Side-chain chemistry at a helical, charge-rich surface of a Legionella israelensis secretion substrate

A protein surface made of helices and crowded with lysine and glutamate sets a binder two problems at once. The greasy patches between the charges must be covered by side chains of suitable size, while the charges around them must be paired, or at least not left facing their own kind. The target here was a substrate of the Dot/Icm secretion system from Legionella israelensis, a system that delivers bacterial proteins into host cells. The binder was a small protein of 67 residues, altered one position at a time, with each swap made on the best sequence so far, called the parent sequence. All structures and outcomes are computed: what follows are predicted changes in binding, and none was measured.

Target sequence: MRKYKDFAESKDSSERKNAVYLFLEQMEKRYNLYDQRREKLEEKEEAELSDKEKWQLEHSEDKKDCLAEMHNAVIEAFENKDMDFGIKKIKKIKQDNPDAFKSFNMFSKSHLQDFYAECKNILKTAKEIFKAAEEQSKQIFLPPLPEKLETSYHLDNDSEFGFSDSEDDNRSSFGM

Starting binder sequence: HNFNIIPVTRLVRLLLPDPNLLEDPKEREKFISEIRQIAKDGGASFQEVADYVEELLGIFLEFMSLN

Predicted starting complex, target first:
């Protein structure tokens, strides 16, 4: 699994631009692997299964469902621009399904735990980015103070508006 | 929508790097066919799925422009 930062800080500009989707694609691939693994294990008799394979068969459906729910929670957070709600939902998924986030033993890796950590990191980063953009927009579009209309050039610079008219129309690609 | 994984993410990912992808008739037909399949699997109309893809694309294009 590549971390979100590995995409977001990539030398490839396409990877940087698509970092969230490239990470979510890894979750989609893992979801399909849980299905494929379950199907293969179900073809075996119980006596043919190792202890690890028995454990995997027991937990694959819950792991798959938790992975889907976290993936969808990230998408829903972006859809609504509510990253705090998304983070709370992801935490609740783990809280409600603690066995799904366990590994087989202390020497085994929990992929679901790794995806959980990265989903929270994505949403925290996105929250900061959207907040910073909002603060910049407010700074750019604050009207001149009435007592501090220093010259007609400020009003001309506000006139219809590199920043003063078109941004407040809020029909931009930002969907604000 | 009652999708196990939100399947529209893949469609949005294809359009983000090349929004002109759908000018190719072959790519456009693949995209439409995928939306139709998602709508069928999810019990939704074609237009509901297409609108959702467009909404997500707009949000992620906004996010990318802020980075």
């Amino acid at each position: 699994m590549r971390k979100y930062k590995d995409f977001a800080e990539s030398k490839d500009s396409s990877e940087r631009k698509n970092a969230v989707y490239l990470f979510l694609e890894q979750m989609e691939k893992r979801y399909n692997l849980y299905d494929q693994r379950r199907e293969k294990l179900e073809e075996k008799e119980e006596a043919e299964l190792s202890d690890k394979e028995k454990w995997q068969l027991e937990h694959s459906e819950d792991k798959k469902d938790c992975l889907a729910e976290m993936h969808n929670a990230v998408i829903e957070a972006f859809e609504n621009k509510d990253m705090d709600f998304g983070i709370k939902k992801i935490k609740k998924i783990k809280q409600d399904n603690p066995d799904a986030f366990k590994s087989f033993n202390m020497f085994s890796k929990s992929h679901l735990q790794d995806f959980y950590a990265e989903c929270k990191n994505i949403l925290k980063t996105a929250k900061e980015i959207f907040k910073a953009a909002e603060e910049q927009s407010k700074q750019i579009f604050l009207p001149p103070l009435p007592e501090k209309l220093e010259t007609s050039y400020h009003l001309d610079n506000d006139s219809e508006f590199g920043f003063s008219d078109s941004e407040d129309d809020n029909r931009s690609s930002f969907g604000m | 929508h009652n999708f196990n994984i939100i399947p529209v993410t893949r469609l949005v990912r294809l359009l983000l790097p090349d929004p002109n992808l759908l000018e190719d008739p072959k790519e456009r037909e693949k995209f439409i066919s995928e939306i139709r399949q998602i709508a069928k699997d999810g019990g939704a109309s074609f237009q509901e799925v297409a609108d959702y893809v467009e909404e997500l694309l707009g949000i992620f294009l906004e996010f990318m422009s802020l980075n």

The first round tested T9V, in the binder's first helix. According to the prediction, T9V made the binder worse at holding the target. Neither threonine nor valine gave a placement on the target that could be trusted, so contacts cannot explain the result. The swap does remove a hydroxyl group while keeping a similar size, and that lost polarity may have mattered. Thr9 was retained.

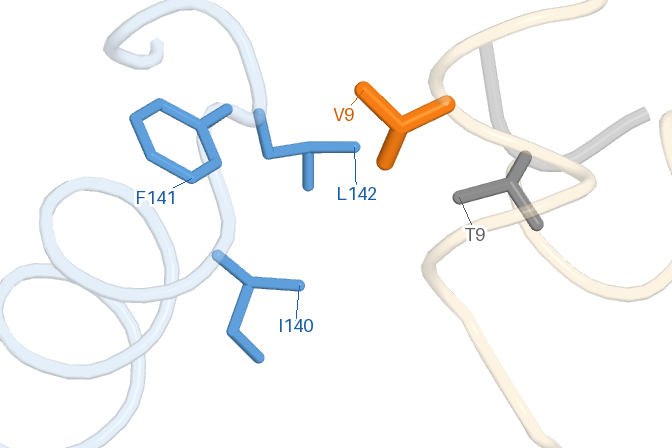
Close-up of T9V, with the old side chain in gray, the new one in orange and the target's Ile140, Phe141 and Leu142 in blue. Throughout, dashed lines are the polar contacts of just the one model drawn; the text counts only contacts that most of the models share.

The next round turned to the third helix with L61K. With L61K, the binder appeared to bind the target far more tightly, by prediction, and Lys61 entered the parent sequence. The starting design had offered no dependable pose for comparison, and in the new model Lys61 made no lasting contact with the target. The gain therefore cannot be credited to a new bond across the interface. An exposed position may simply suit a charged side chain better than a greasy one.

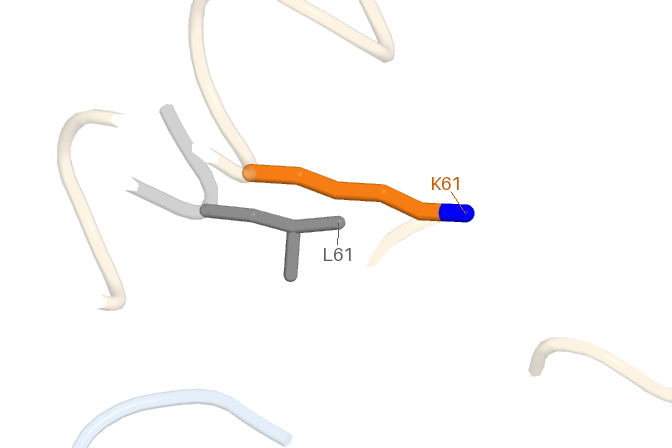
Close-up of L61K, with no target residue close enough to be drawn.

Y52W followed, also in the third helix. Bearing this substitution, the binder was predicted to bind the target far less strongly. In the parent sequence, Tyr52 hydrogen-bonded to the target's Glu79 and rested against it. The tryptophan variant yielded no reliable pose. Tryptophan is aromatic too, but it is bulkier and lacks tyrosine's hydroxyl, which may be why it was a poor replacement beside an acidic residue. Tyr52 stayed.

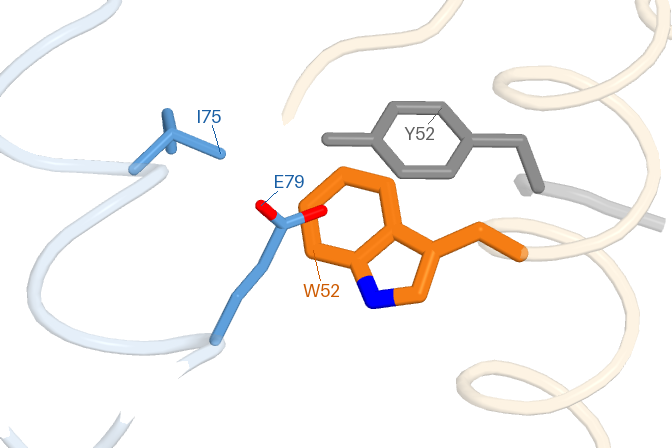
Close-up of Y52W, the variant laid onto the earlier design's pose, with the target's Ile75 and Glu79.

The round after that examined F63Q, further along the same helix. With F63Q in place, the target was predicted to be engaged far worse than by the parent sequence. Phe63 had been lying against the target's Phe78, Ala126, Ile129 and Phe130, a largely hydrophobic set of neighbors. No trustworthy pose survived with glutamine, whose polar amide is probably ill-suited to such greasy surroundings. The phenylalanine was kept.

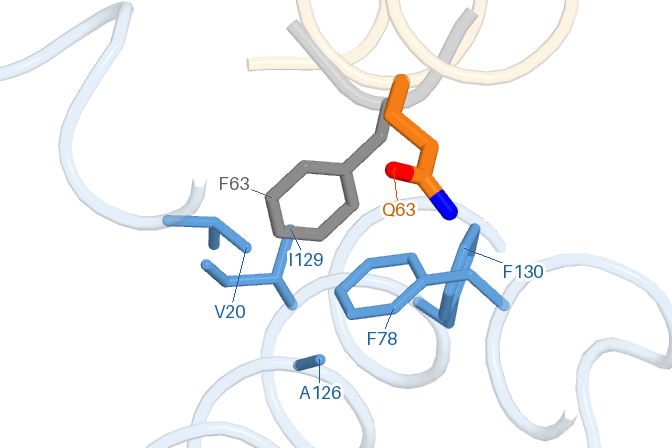
Close-up of F63Q, the variant laid onto the earlier design's pose, with the target's Val20, Phe78, Ala126, Ile129 and Phe130.

Attention then moved to the first helix and R10I. The R10I variant was predicted to engage the target far less strongly than the parent sequence did. Arg10 had formed a salt bridge with the target's Glu28 and leaned against the same residue. Isoleucine carries no charge to pair with that glutamate, a plausible reason for the loss, although its own pose was too uncertain to read. Arg10 remained.

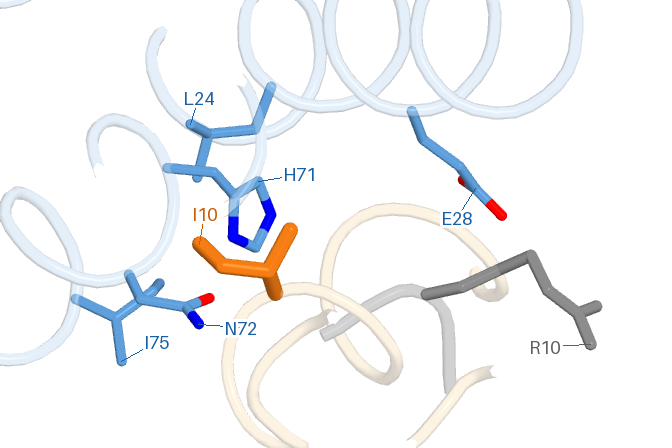
Close-up of R10I, the variant laid onto the earlier design's pose, with the target's Leu24, Glu28, His71, Asn72 and Ile75.

F60W came next, in the third helix. This variant was likely to bind the target far less avidly than the parent sequence, according to the model. Phe60 had nestled among the target's Val20, Tyr21, Ile75 and Phe78. Tryptophan is both aromatic and hydrophobic, so its greater bulk is the likeliest difficulty, but the model gave no dependable placement to confirm this. The parent sequence was unchanged.

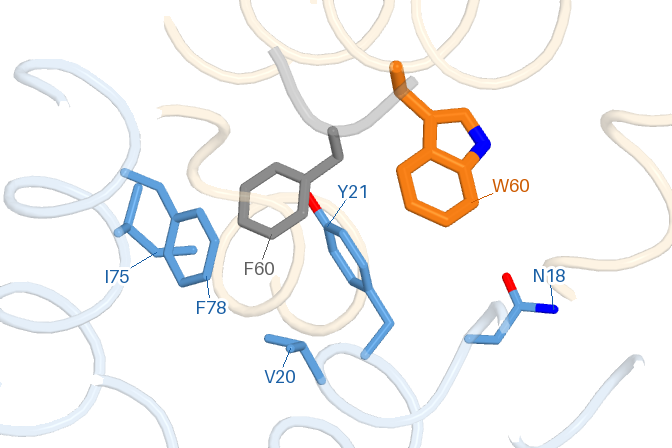
Close-up of F60W, the variant laid onto the earlier design's pose, with the target's Val20, Tyr21, Ile75 and Phe78.

The same position was then given a flexible, non-aromatic side chain, F60M. According to the prediction, F60M made the binder far worse at holding the target. Met60 still met the target's Val20 and Phe78 but lost Tyr21 and Ile75, and the binder shifted on the surface. Taken with F60W, this suggests that the site wants an aromatic ring no larger than phenylalanine's. Phe60 was retained.

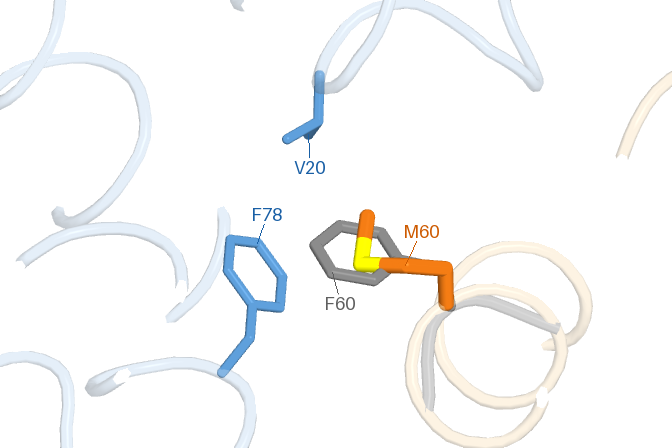
Close-up of F60M, the old binder laid onto the new pose, with the target's Val20 and Phe78.

L56I, one turn earlier in that helix, was a gentler change. With L56I, the binder appeared to bind the target about as tightly as before, by prediction. Both side chains rested on the target's Ile75 and Glu79, even though the pose moved somewhat. Leucine and isoleucine are equally greasy and equal in size, which fits the even result. With no gain to carry forward, Leu56 stayed.

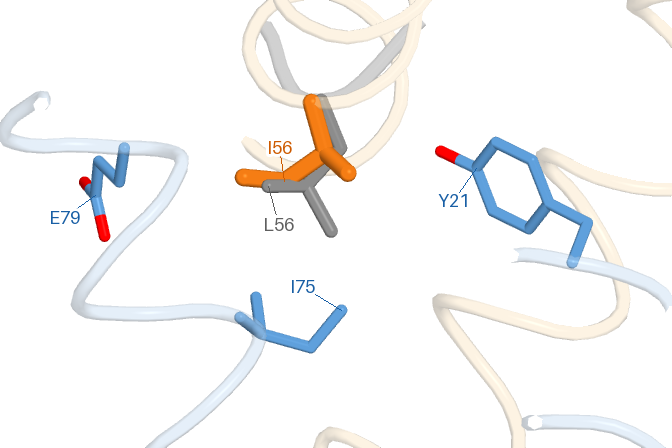
Close-up of L56I, with the target's Tyr21, Ile75 and Glu79.

E62A removed a charge from the third helix. Bearing this substitution, the binder was predicted to bind the target far less strongly. Glu62 had made a salt bridge with the target's Lys81, and alanine has nothing with which to replace it. The missing charge pair is a reasonable explanation, though the variant had no reliable pose. The glutamate was kept.

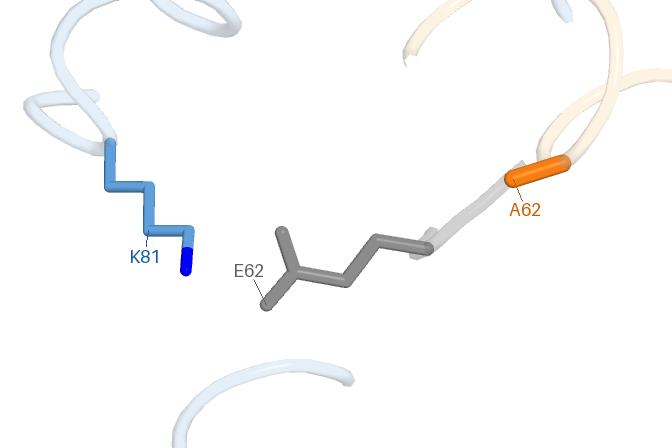
Close-up of E62A, the variant laid onto the earlier design's pose, with the target's Lys81.

L14K placed a lysine in the first helix. With L14K in place, the target was predicted to be engaged far better than by the parent sequence, and Lys14 was carried forward. Neither leucine nor lysine held any steady contact with the target, but the pose shifted. Elsewhere, the binder's Ile5 came to rest on the target's His71, while Arg13 gained a hydrogen bond from its backbone to Tyr21 and contact with Leu24. As at position 61, a charged side chain may be better suited to exposure than leucine.

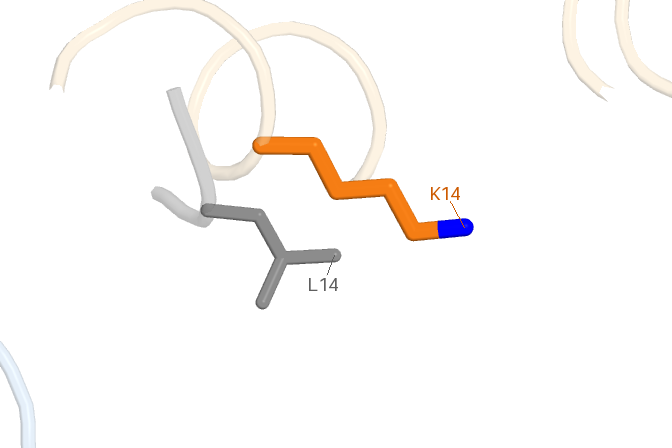
Close-up of L14K, with no target residue close enough to be drawn.

On this new parent sequence, I6L altered the shape of a greasy side chain in the first helix. The I6L variant was predicted to engage the target far less strongly than the parent sequence did. Ile6 had touched the target's Glu28, Tyr31, Ala68 and His71; Leu6 kept Tyr31, picked up Met27 and lost the rest as the pose moved. The two residues are equally hydrophobic, so the different branching probably matters here. Ile6 remained.

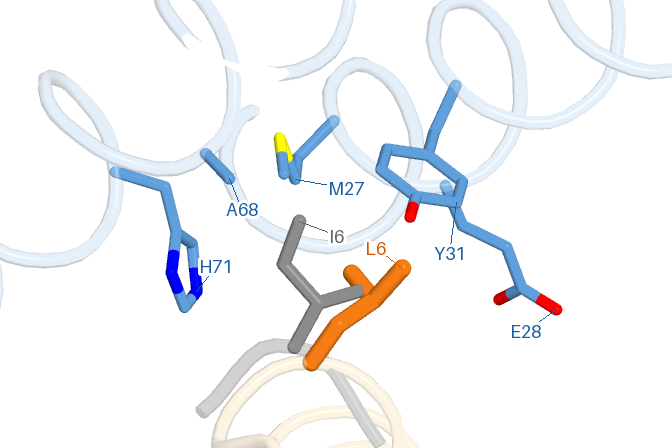
Close-up of I6L, with the target's Met27, Glu28, Tyr31, Ala68 and His71.

Position 63 was revisited with F63V. This variant was likely to bind the target far less avidly than the parent sequence, by prediction. Phe63 now reached the target's Lys17 and Val20 as well as Phe78, Ala126, Ile129 and Phe130. Valine is hydrophobic, unlike the glutamine tried earlier, but much smaller, and it too gave no dependable pose. Greasiness alone thus seems insufficient; the site probably needs bulk as well. Phe63 stayed.

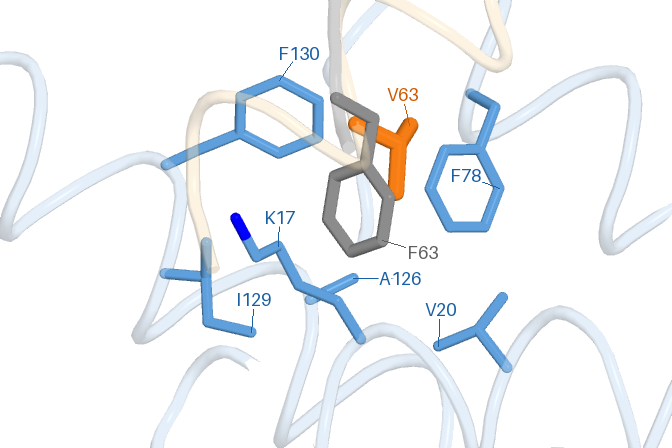
Close-up of F63V, the variant laid onto the earlier design's pose, with the target's Lys17, Val20, Phe78, Ala126, Ile129 and Phe130.

N67Q changed the last residue of the binder, in its loose tail. According to the prediction, N67Q made the binder neither clearly better nor clearly worse at holding the target. Asn67 had only grazed the target's Ser13, Lys17 and Gln136, and Gln67 grazed Ser13 and Gln136. Both side chains end in the same amide, and so slight a contact leaves little to gain or lose. Asn67 was kept.

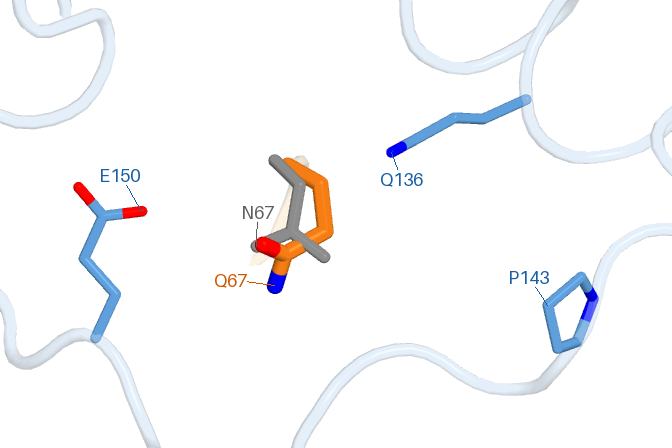
Close-up of N67Q, with the target's Gln136, Pro143 and Glu150.

L66G stripped the neighboring residue of its side chain. With L66G, the binder appeared to bind the target far less tightly, by prediction. Leu66 had lain against the target's Ile129, Phe130 and Ala133, while its backbone hydrogen-bonded to Lys17. Gly66 kept only a faint touch on Lys17. Glycine offers no greasy surface to cover that patch, which probably accounts for much of the loss. The leucine was retained.

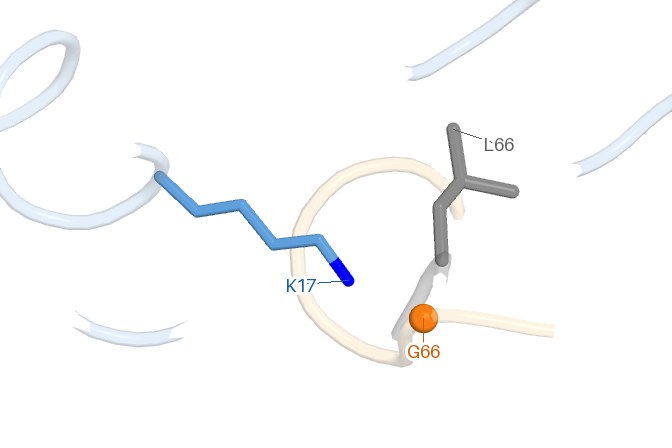
Close-up of L66G, the old binder laid onto the new pose, with the target's Lys17.

R13Y returned to the first helix. Bearing this substitution, the binder was predicted to bind the target less strongly, though the drop was not among the largest. Tyr13 still covered the target's Tyr21, Leu24 and Glu25, but the salt bridge to Glu28 and the backbone hydrogen bond to Tyr21 were gone, as was the contact between the binder's Ile5 and His71. Tyrosine can supply surface but not arginine's positive charge. Arg13 stayed.

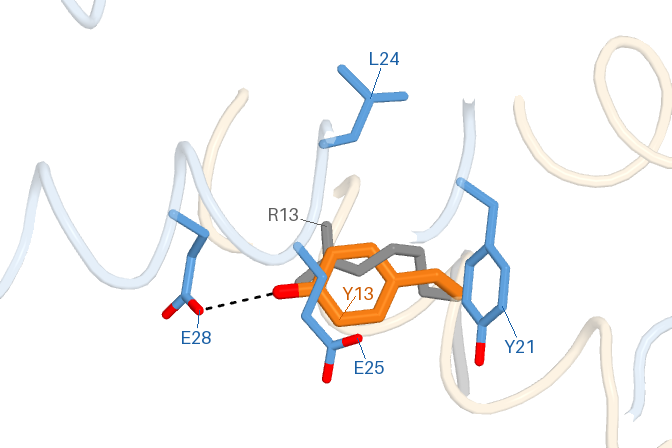
Close-up of R13Y, with the target's Tyr21, Leu24, Glu25 and Glu28.

L66W tested the opposite extreme of size at position 66. With L66W in place, the target was predicted to be engaged far worse than by the parent sequence. Trp66 kept Ala133 but lost Ile129, Phe130 and the backbone hydrogen bond to Lys17, and the binder's Met64 lost its contact with the target's Asn18. With glycine too small and tryptophan probably too large, a mid-sized greasy residue appears to fit. Leu66 remained.

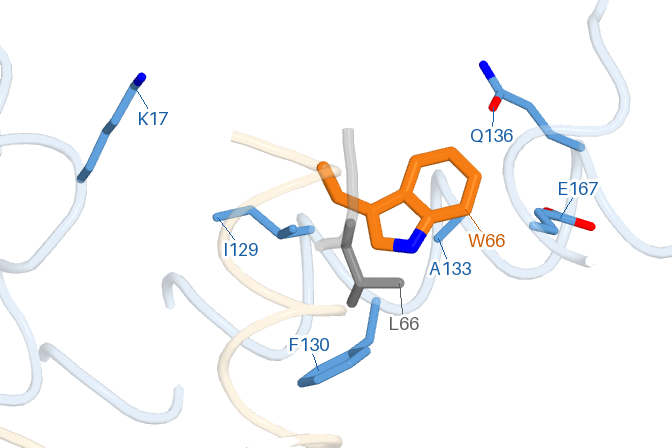
Close-up of L66W, with the target's Lys17, Ile129, Phe130, Ala133, Gln136 and Glu167.

I5P introduced a proline near the start of the first helix. The I5P variant was predicted to engage the target less strongly than the parent sequence did, again by a moderate margin. Ile5 had rested on the target's His71, Asn72 and Ile75; Pro5 held only Asn72. Proline's compact, rigid ring probably covers this patch less fully. The isoleucine was kept.

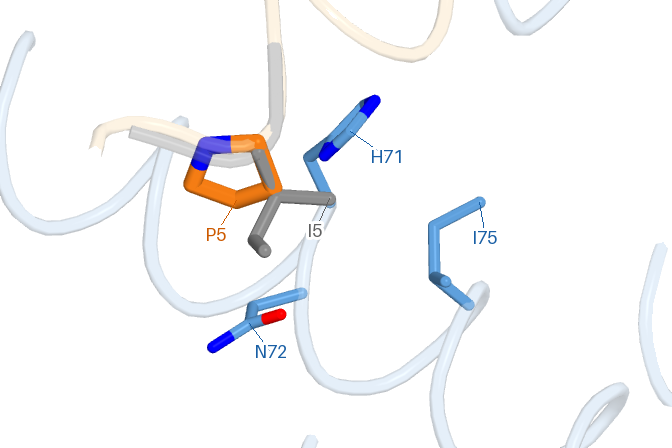
Close-up of I5P, with the target's His71, Asn72 and Ile75.

S65G swapped a small polar residue near the end of the third helix. This variant was likely to bind the target far less avidly than the parent sequence, according to the model. Ser65 had only brushed the target's Lys17, Leu145 and Leu149, too little to explain so large a drop. The whole pose shifted, however: some contacts appeared, but the binder's Asn4 lost its hydrogen bond to Tyr31, Ile5 lost His71 and Ile6 lost Glu28. Glycine's added backbone flexibility may have loosened the helix. Ser65 stayed.

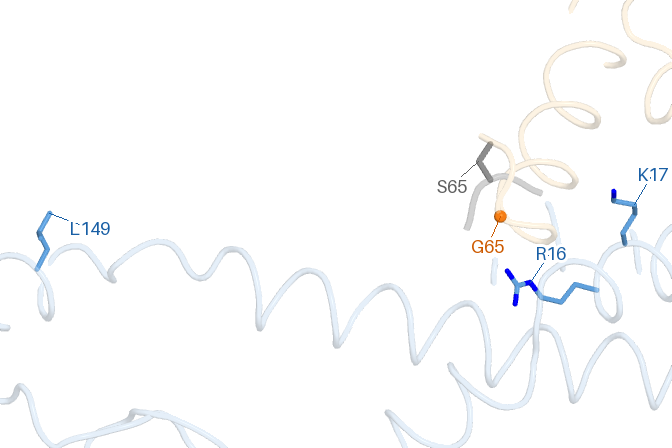
Close-up of S65G, with the target's Arg16, Lys17 and Leu149.

The best sequence overall was therefore the starting binder with two swaps, L61K and L14K, and it was predicted to bind far better than the start.

Final binder sequence: HNFNIIPVTRLVRKLLPDPNLLEDPKEREKFISEIRQIAKDGGASFQEVADYVEELLGIFKEFMSLN

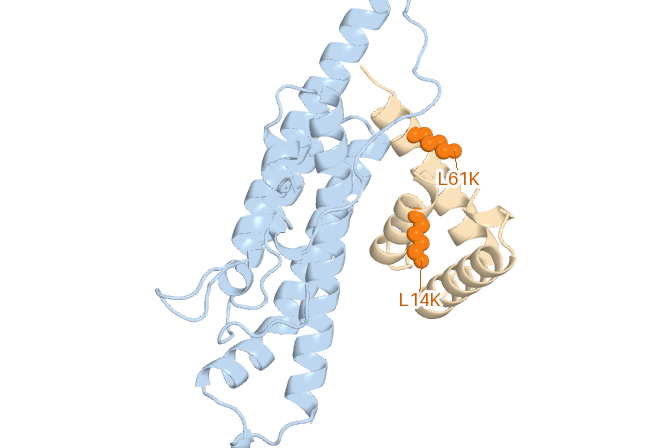
The whole final complex, with the target in pale blue, the binder in pale orange and the side chains that differ from the start shown as orange spheres.

Taken together, the predictions favor a binder that lays two helices on this target and matches each patch in both size and charge. The third helix carries the greasy core. Position 63 favors a large hydrophobic ring against Val20, Phe78, Ala126, Ile129 and Phe130 of the target, since both a polar and a small replacement fared far worse. Position 60 favors phenylalanine over either methionine or tryptophan, and position 66 favors leucine over glycine or tryptophan. Position 56 is more forgiving, accepting leucine or isoleucine. In the first helix, isoleucine is favored at positions 5 and 6, where changes of shape were costly.

Around this core, charge should be answered with its opposite. Arginines at positions 10 and 13 suit the target's Glu28, a glutamate at position 62 suits Lys81, and a tyrosine at position 52 suits Glu79. The binder's own Glu55 sits close to Glu79, an unfavorable pairing of like charges that was never tested and deserves attention. At positions 14 and 61, which make no steady contact with the target, lysine is favored over leucine; the reason remains an inference, and no other residue was tried at either. What the predictions advise against is polar or undersized side chains in the greasy core, oversized rings at positions 60 and 66, the loss of a charge that pairs with the target, and glycine at position 65, where the contacts alone do not explain the cost.